# Side-chain preferences of a minibinder against YqfC

The target is YqfC, a putative sporulation protein from Eubacteriales; the sequence used may represent one domain of it.

Target sequence: MNVPGDVLYGDVLVRLSGNREAIIENYKGILLYTPEEIAVACKKFTLRFCGEHMHIQYFSGSDMKVIGTIETITYVSNGDLCF

The site consists of strands and adjoining loops that present aromatic and aliphatic side chains alongside accessible backbone groups. The binder has 72 residues.

Starting binder: NNYYKKASKKERRQFIQMFKLLLKYWLREHGKPPLSEKKLQKTGEKFFDWFKYEYKGTQDIHDMMIDWIENN

Predicted starting complex, target first:
Amino acid sequence: MNVPGDVLYGDVLVRLSGNREAIIENYKGILLYTPEEIAVACKKFTLRFCGEHMHIQYFSGSDMKVIGTIETITYVSNGDLCF
Amino acid sequence: NNYYKKASKKERRQFIQMFKLLLKYWLREHGKPPLSEKKLQKTGEKFFDWFKYEYKGTQDIHDMMIDWIENN
Repeated sequence: MNVPGDVLYGDVLVRLSGNREAIIENYKGILLYTPEEIAVACKKFTLRFCGEHMHIQYFSGSDMKVIGTIETITYVSNGDLCF
Repeated sequence: NNYYKKASKKERRQFIQMFKLLLKYWLREHGKPPLSEKKLQKTGEKFFDWFKYEYKGTQDIHDMMIDWIENN
């Protein structure tokens, strides 16, 4: 299926370089931002990054780059994050 | 490459939200009292207004945020 709608409809895309780098495309927003946990709101779910010494090195538009030691990436239903 | 001089209202809002989350974390970790949402928003707007002219496209944005928080 070849739809030129990744800017308009796009599912989140995550590109990993080992466990040290993630580039996230088409995210909606940020819900949590600590060195141990970064939660990224997406259209259909939330991406939860857990690890150590993580931070967002840059972001622009709807893309961002997370660096650090990434241990888990979890798809979480919107609204299910604990505080 | 300074994308942020031309940031849309949505992009500015997302940037400021990220800063506010980091500032809340920083305050808690340093034993500082929490700020009201109004003060968090004003502080984030002040940071973004400075950041969009200071960012040269190569810096680590997290480090710029932490440095700014520590000096302001």

Binder helix 1 lies across target residues 28–35 and Phe59. The binder's N-terminal loop meets target residues 59–61, while the start of helix 3 and the loop before it meet target Tyr33 and residues 55–59. All structures and binding outcomes here come from prediction rather than measurement. Each variant is compared with the parent, the best design so far, which is replaced only by a better predicted binder.

## The interface periphery and the middle of helix 1

Mutating binder tyrosine 25 to leucine, in helix 1, gives a poorer predicted binder. Leucine still rests against target Thr34 and Pro35, but binder Leu21 loses target Leu32, and binder Tyr3 loses its hydrogen bond to the target Gly61 backbone. The larger ring may help seat the helix.

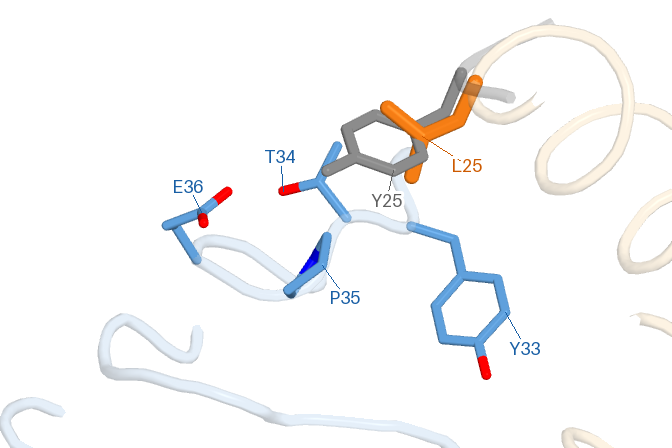
Tyrosine 25 to leucine, with the old side chain in gray, the new one in orange and target Tyr33, Thr34, Pro35 and Glu36 in blue. Throughout, dashed lines are the polar contacts of just the one model drawn; only those that persist from model to model count as bonds in the text.

A variant combining the loop mutations tyrosine 55 to histidine and aspartate 60 to glutamate is a poorer predicted binder. Binder position 55 gives up a marginal contact with target Tyr58. Glu60 hydrogen-bonds to target Gln57 as well as target His55, but the backbone pairing of binder Ile61 with Gln57 disappears, as do binder Tyr3's contacts. Neither mutation is tested alone.

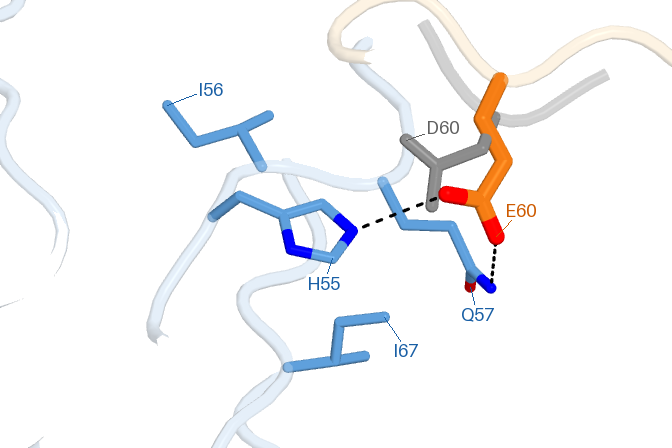
Aspartate 60 to glutamate, beside target His55, Ile56, Gln57 and Ile67.

Changing leucine 21 to lysine in helix 1 yields a poorer predicted binder. Leucine spans target Ile30, Leu31, Leu32 and Tyr33, whereas lysine reaches only Ile30 and Leu31. A charged, flexible chain appears ill suited to this hydrophobic stretch.

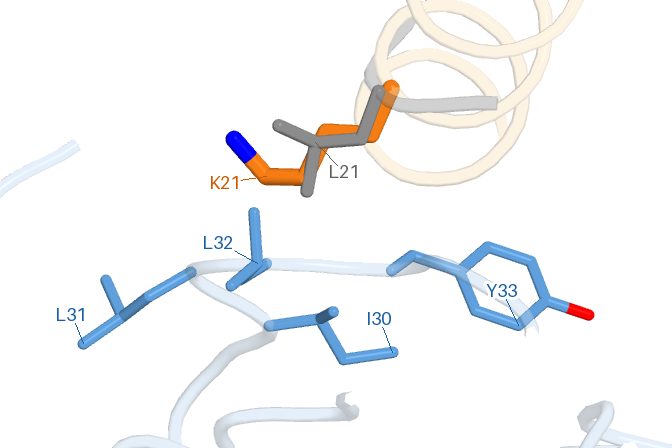
Leucine 21 to lysine, with target Ile30 through Tyr33.

With glutamate 11 to asparagine, early in helix 1, predicted binding is about the same. Packing against target Gly61 becomes a hydrogen bond to its backbone. Binder Gln14 and Gln17 gain contacts while binder Tyr3 and Tyr4 lose theirs, so the changes may offset each other.

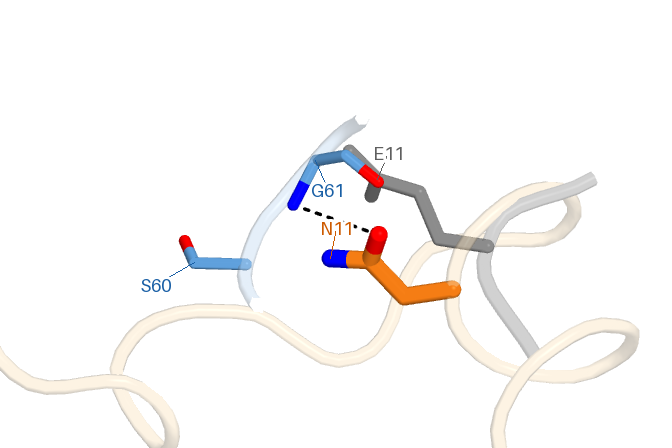
Glutamate 11 to asparagine, near target Ser60 and Gly61.

The helix 1 mutation leucine 22 to glutamate produces a far poorer predicted binder. Leucine lies against target Tyr33; with glutamate, the binder cannot be placed reliably on the target. The cost of burying a charge is a plausible cause.

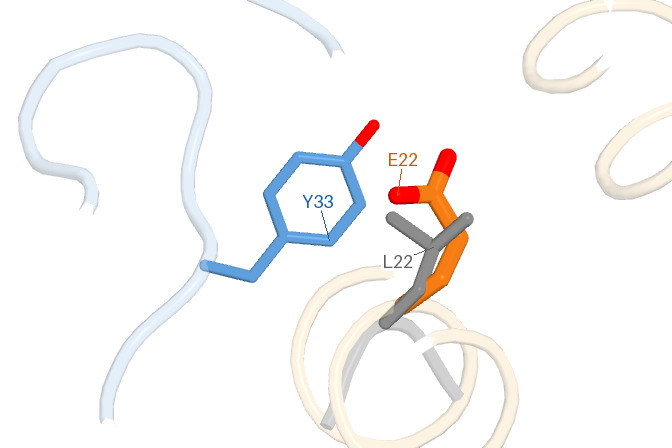
Leucine 22 to glutamate, with target Tyr33.

Mutating leucine 21 to valine makes a poorer predicted binder. Valine keeps target Leu32 and Tyr33 but loses Ile30 and Leu31, although binder His62 gains packing against Tyr33. Together with the lysine result, this suggests that the position needs both reach and hydrophobicity.

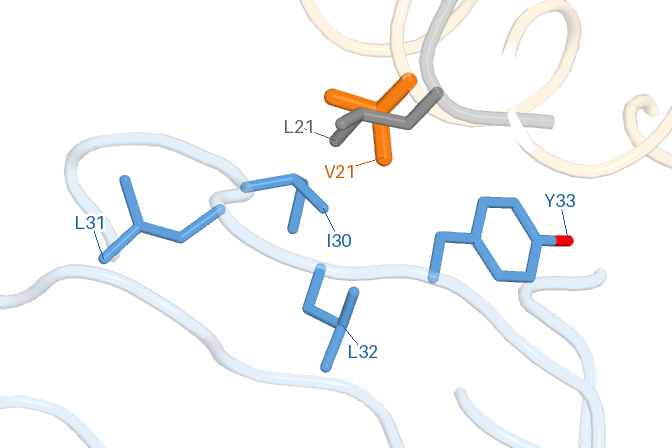
Leucine 21 to valine, with target Ile30 through Tyr33.

A far poorer predicted binder results from methionine 18 to lysine. In the parent, this helix 1 residue nestles among target Ile30, Ile56 and Phe59; the variant has no dependable modelled arrangement. Since the side chains are similar in length, charge in a nonpolar pocket is the likely problem.

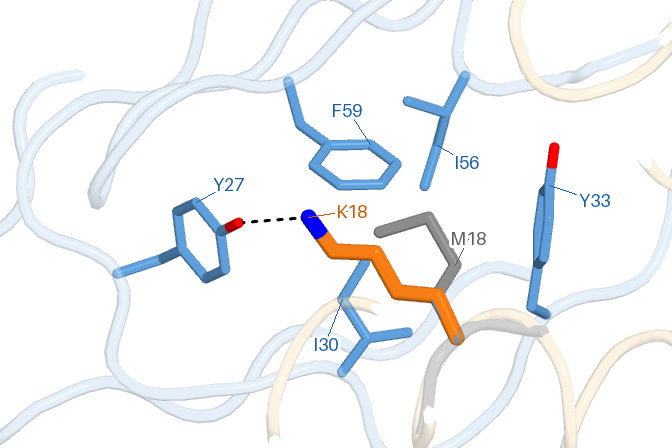
Methionine 18 to lysine, with target Tyr27, Ile30, Tyr33, Ile56 and Phe59.

## Helix 1 beside target residues 27–30

The glutamine 17 to leucine variant is a poorer predicted binder. Both side chains only graze target Ile30, and binder Leu21 loses contact with target Leu31. The added hydrophobic group apparently finds little surface to cover.

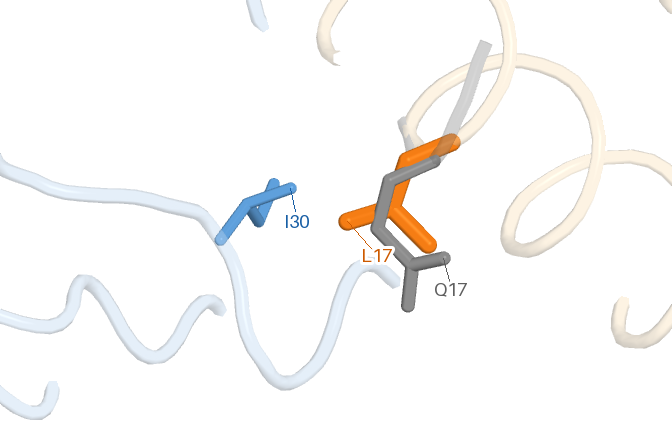
Glutamine 17 to leucine, near target Ile30.

Changing glutamine 14 to tyrosine gives a poorer predicted binder. Tyrosine keeps the hydrogen bond to the target Lys28 backbone and adds packing against Tyr27, Lys28 and Gly29, while binder Gln17 gains a hydrogen bond to the target Ile30 backbone. These added contacts do not explain the decline.

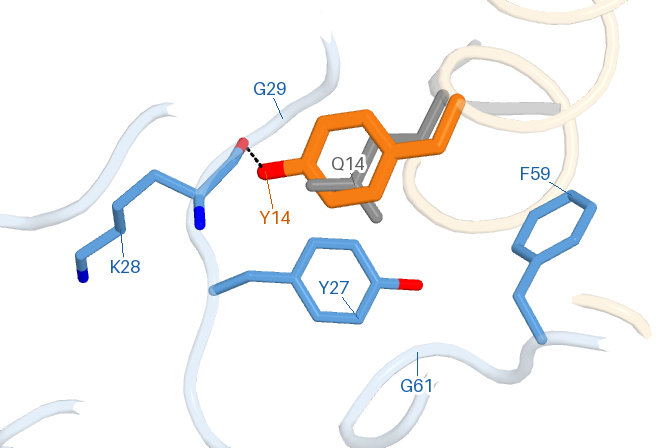
Glutamine 14 to tyrosine, with target Tyr27, Lys28, Gly29, Phe59 and Gly61.

Changing glutamine 14 to aspartate gives a far better predicted binder, which becomes the parent. Aspartate trades the bond to the target Lys28 backbone for one to Tyr27, and sits against Tyr27 and Phe59. Binder Lys10 now touches target Lys28 and hydrogen-bonds to the backbones of Tyr27 and Gly61. Binder Tyr3 loses its contacts, and binder Met18 loses target Ile30. The short acidic side chain may help orient Lys10, one helical turn away, in a way that glutamine and tyrosine do not.

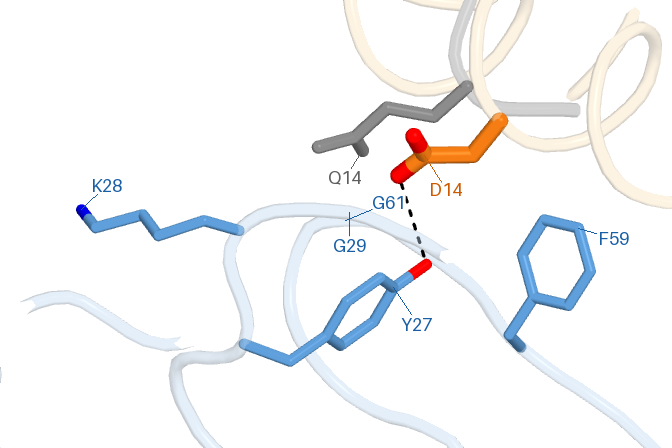
Glutamine 14 to aspartate, with target Tyr27, Lys28, Gly29, Phe59 and Gly61.

## Around target Phe59

Mutating tyrosine 4 to leucine in the N-terminal loop leaves predicted binding essentially unchanged. Tyrosine hydrogen-bonds to the target Phe59 backbone, whereas leucine makes no persistent contact. Binder Glu11 also loses a hydrogen bond to target Ser60, so both bonds appear dispensable.

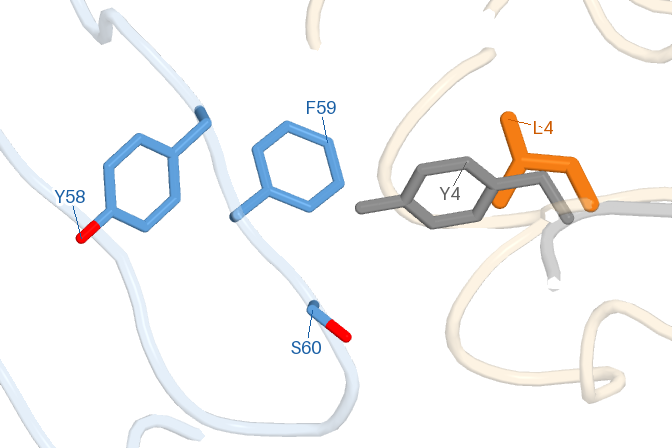
Tyrosine 4 to leucine, near target Tyr58, Phe59 and Ser60.

Together, tyrosine 4 to tryptophan and isoleucine 61 to methionine make a better predicted binder, and both are carried forward. Trp4 leans on target Phe59 instead of bonding to its backbone. Met61, in helix 3, retains the backbone pairing with target Gln57 and the contact with Tyr58, and also reaches Phe59. Binder Tyr3 regains target Ser60, binder Gln17 bonds to the target Ile30 backbone, and binder Glu11 loses its bond to Ser60. Fuller burial of Phe59 may explain the gain, but neither mutation can be credited alone.

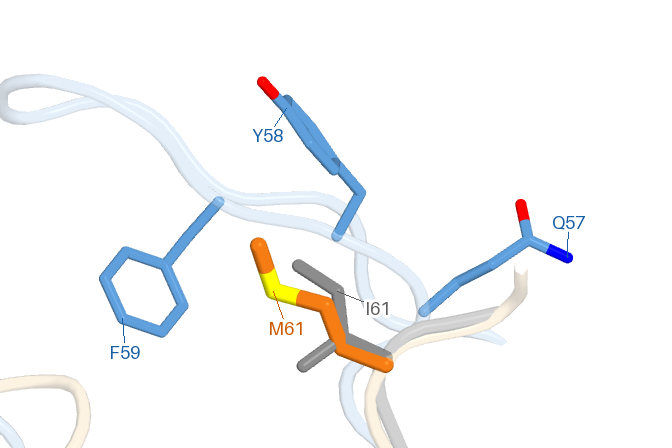
Isoleucine 61 to methionine, beside target Gln57, Tyr58 and Phe59.

Pairing leucine 22 to isoleucine with methionine 61 to leucine yields a poorer predicted binder. Position 22 still meets target Tyr33, and position 61 keeps its interactions with target Gln57, Tyr58 and Phe59. The contacts reveal neither the cause nor which mutation is responsible.

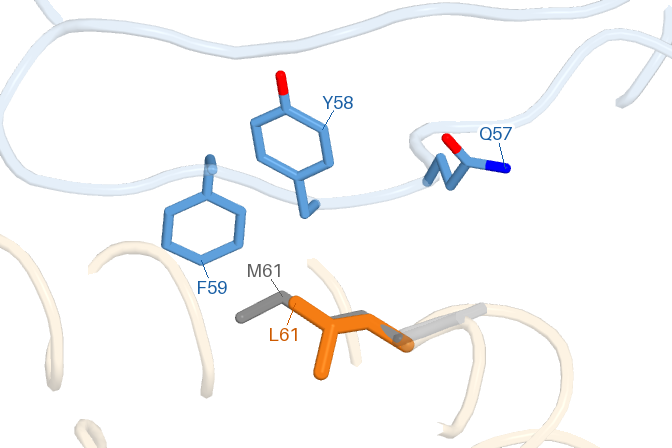
Methionine 61 to leucine, beside target Gln57, Tyr58 and Phe59.

The phenylalanine 15 to leucine variant, in helix 1, is a better predicted binder and becomes the parent. Both residues touch target Phe59, so the contacts alone do not account for the gain. A smaller side chain may fit more easily where binder Trp4 and Met61 approach the same ring.

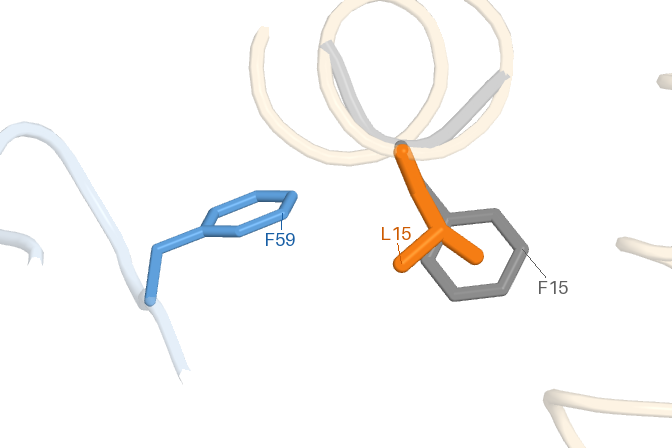
Phenylalanine 15 to leucine, with target Phe59.

## Along target residues 30–33

With leucine 22 to phenylalanine, the variant is a comparable predicted binder, and the parent stays. Either side chain lies against target Tyr33, suggesting that there is room for a ring but no benefit from it.

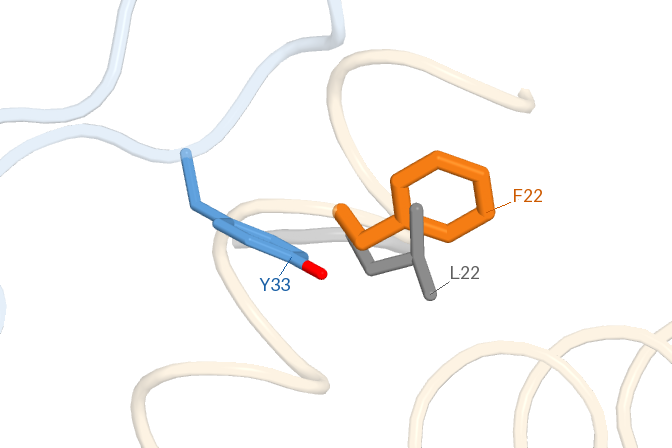
Leucine 22 to phenylalanine, with target Tyr33.

Mutating glutamine 17 to arginine makes little difference to predicted binding, and glutamine is kept. Arginine preserves the packing and backbone hydrogen bond at target Ile30 and adds a bond to the Leu31 backbone. Binder Leu21 loses its contact with Leu31, possibly cancelling any benefit.

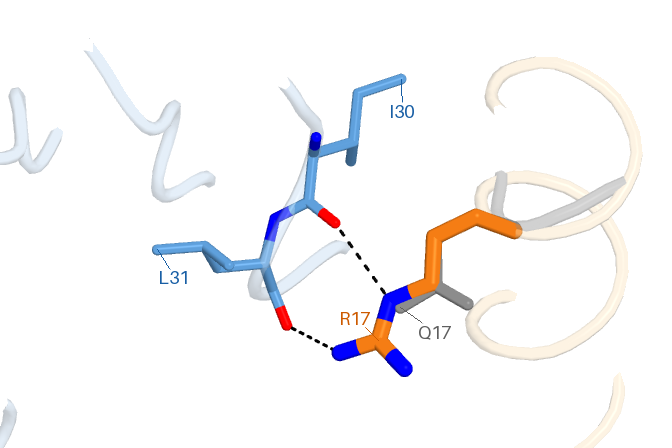
Glutamine 17 to arginine, near target Ile30 and Leu31.

## The interface as a whole

The best design carries tyrosine 4 to tryptophan, glutamine 14 to aspartate, phenylalanine 15 to leucine and isoleucine 61 to methionine. It is a far better predicted binder than the starting design, and its interface is modelled with confidence.

Final binder: NNYWKKASKKERRDLIQMFKLLLKYWLREHGKPPLSEKKLQKTGEKFFDWFKYEYKGTQDMHDMMIDWIENN

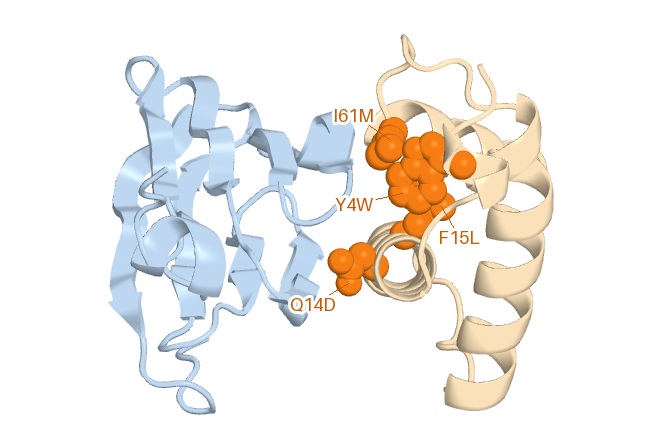
The final complex, with the target in pale blue, the binder in pale orange and side chains that differ from the start as orange spheres.

The predictions favor a hydrophobic face on binder helix 1: methionine at 18 against target Tyr33, Ile56 and Phe59, leucine at 21 across target residues 30–33, and leucine or phenylalanine at 22 against Tyr33. Tyrosine is preferred to leucine at binder position 25, over target Thr34 and Pro35. Around target Phe59, they favor binder Leu15 and the combination of Trp4 and Met61.

Among polar residues, the clearest predicted preference is aspartate at binder position 14, bonded to target Tyr27 with binder Lys10 nearby. The best design also keeps hydrogen bonds from binder Asp60 to target His55, binder His62 to target Tyr33, and the binder backbone at 61 to target Gln57. Binder positions 11 and 17 tolerate the polar alternatives tried.

The predictions most strongly disfavor lysine at binder position 18 and glutamate at 22. They also disfavor lysine or valine at 21, leucine at 17 and tyrosine at 14, the last despite its added contacts.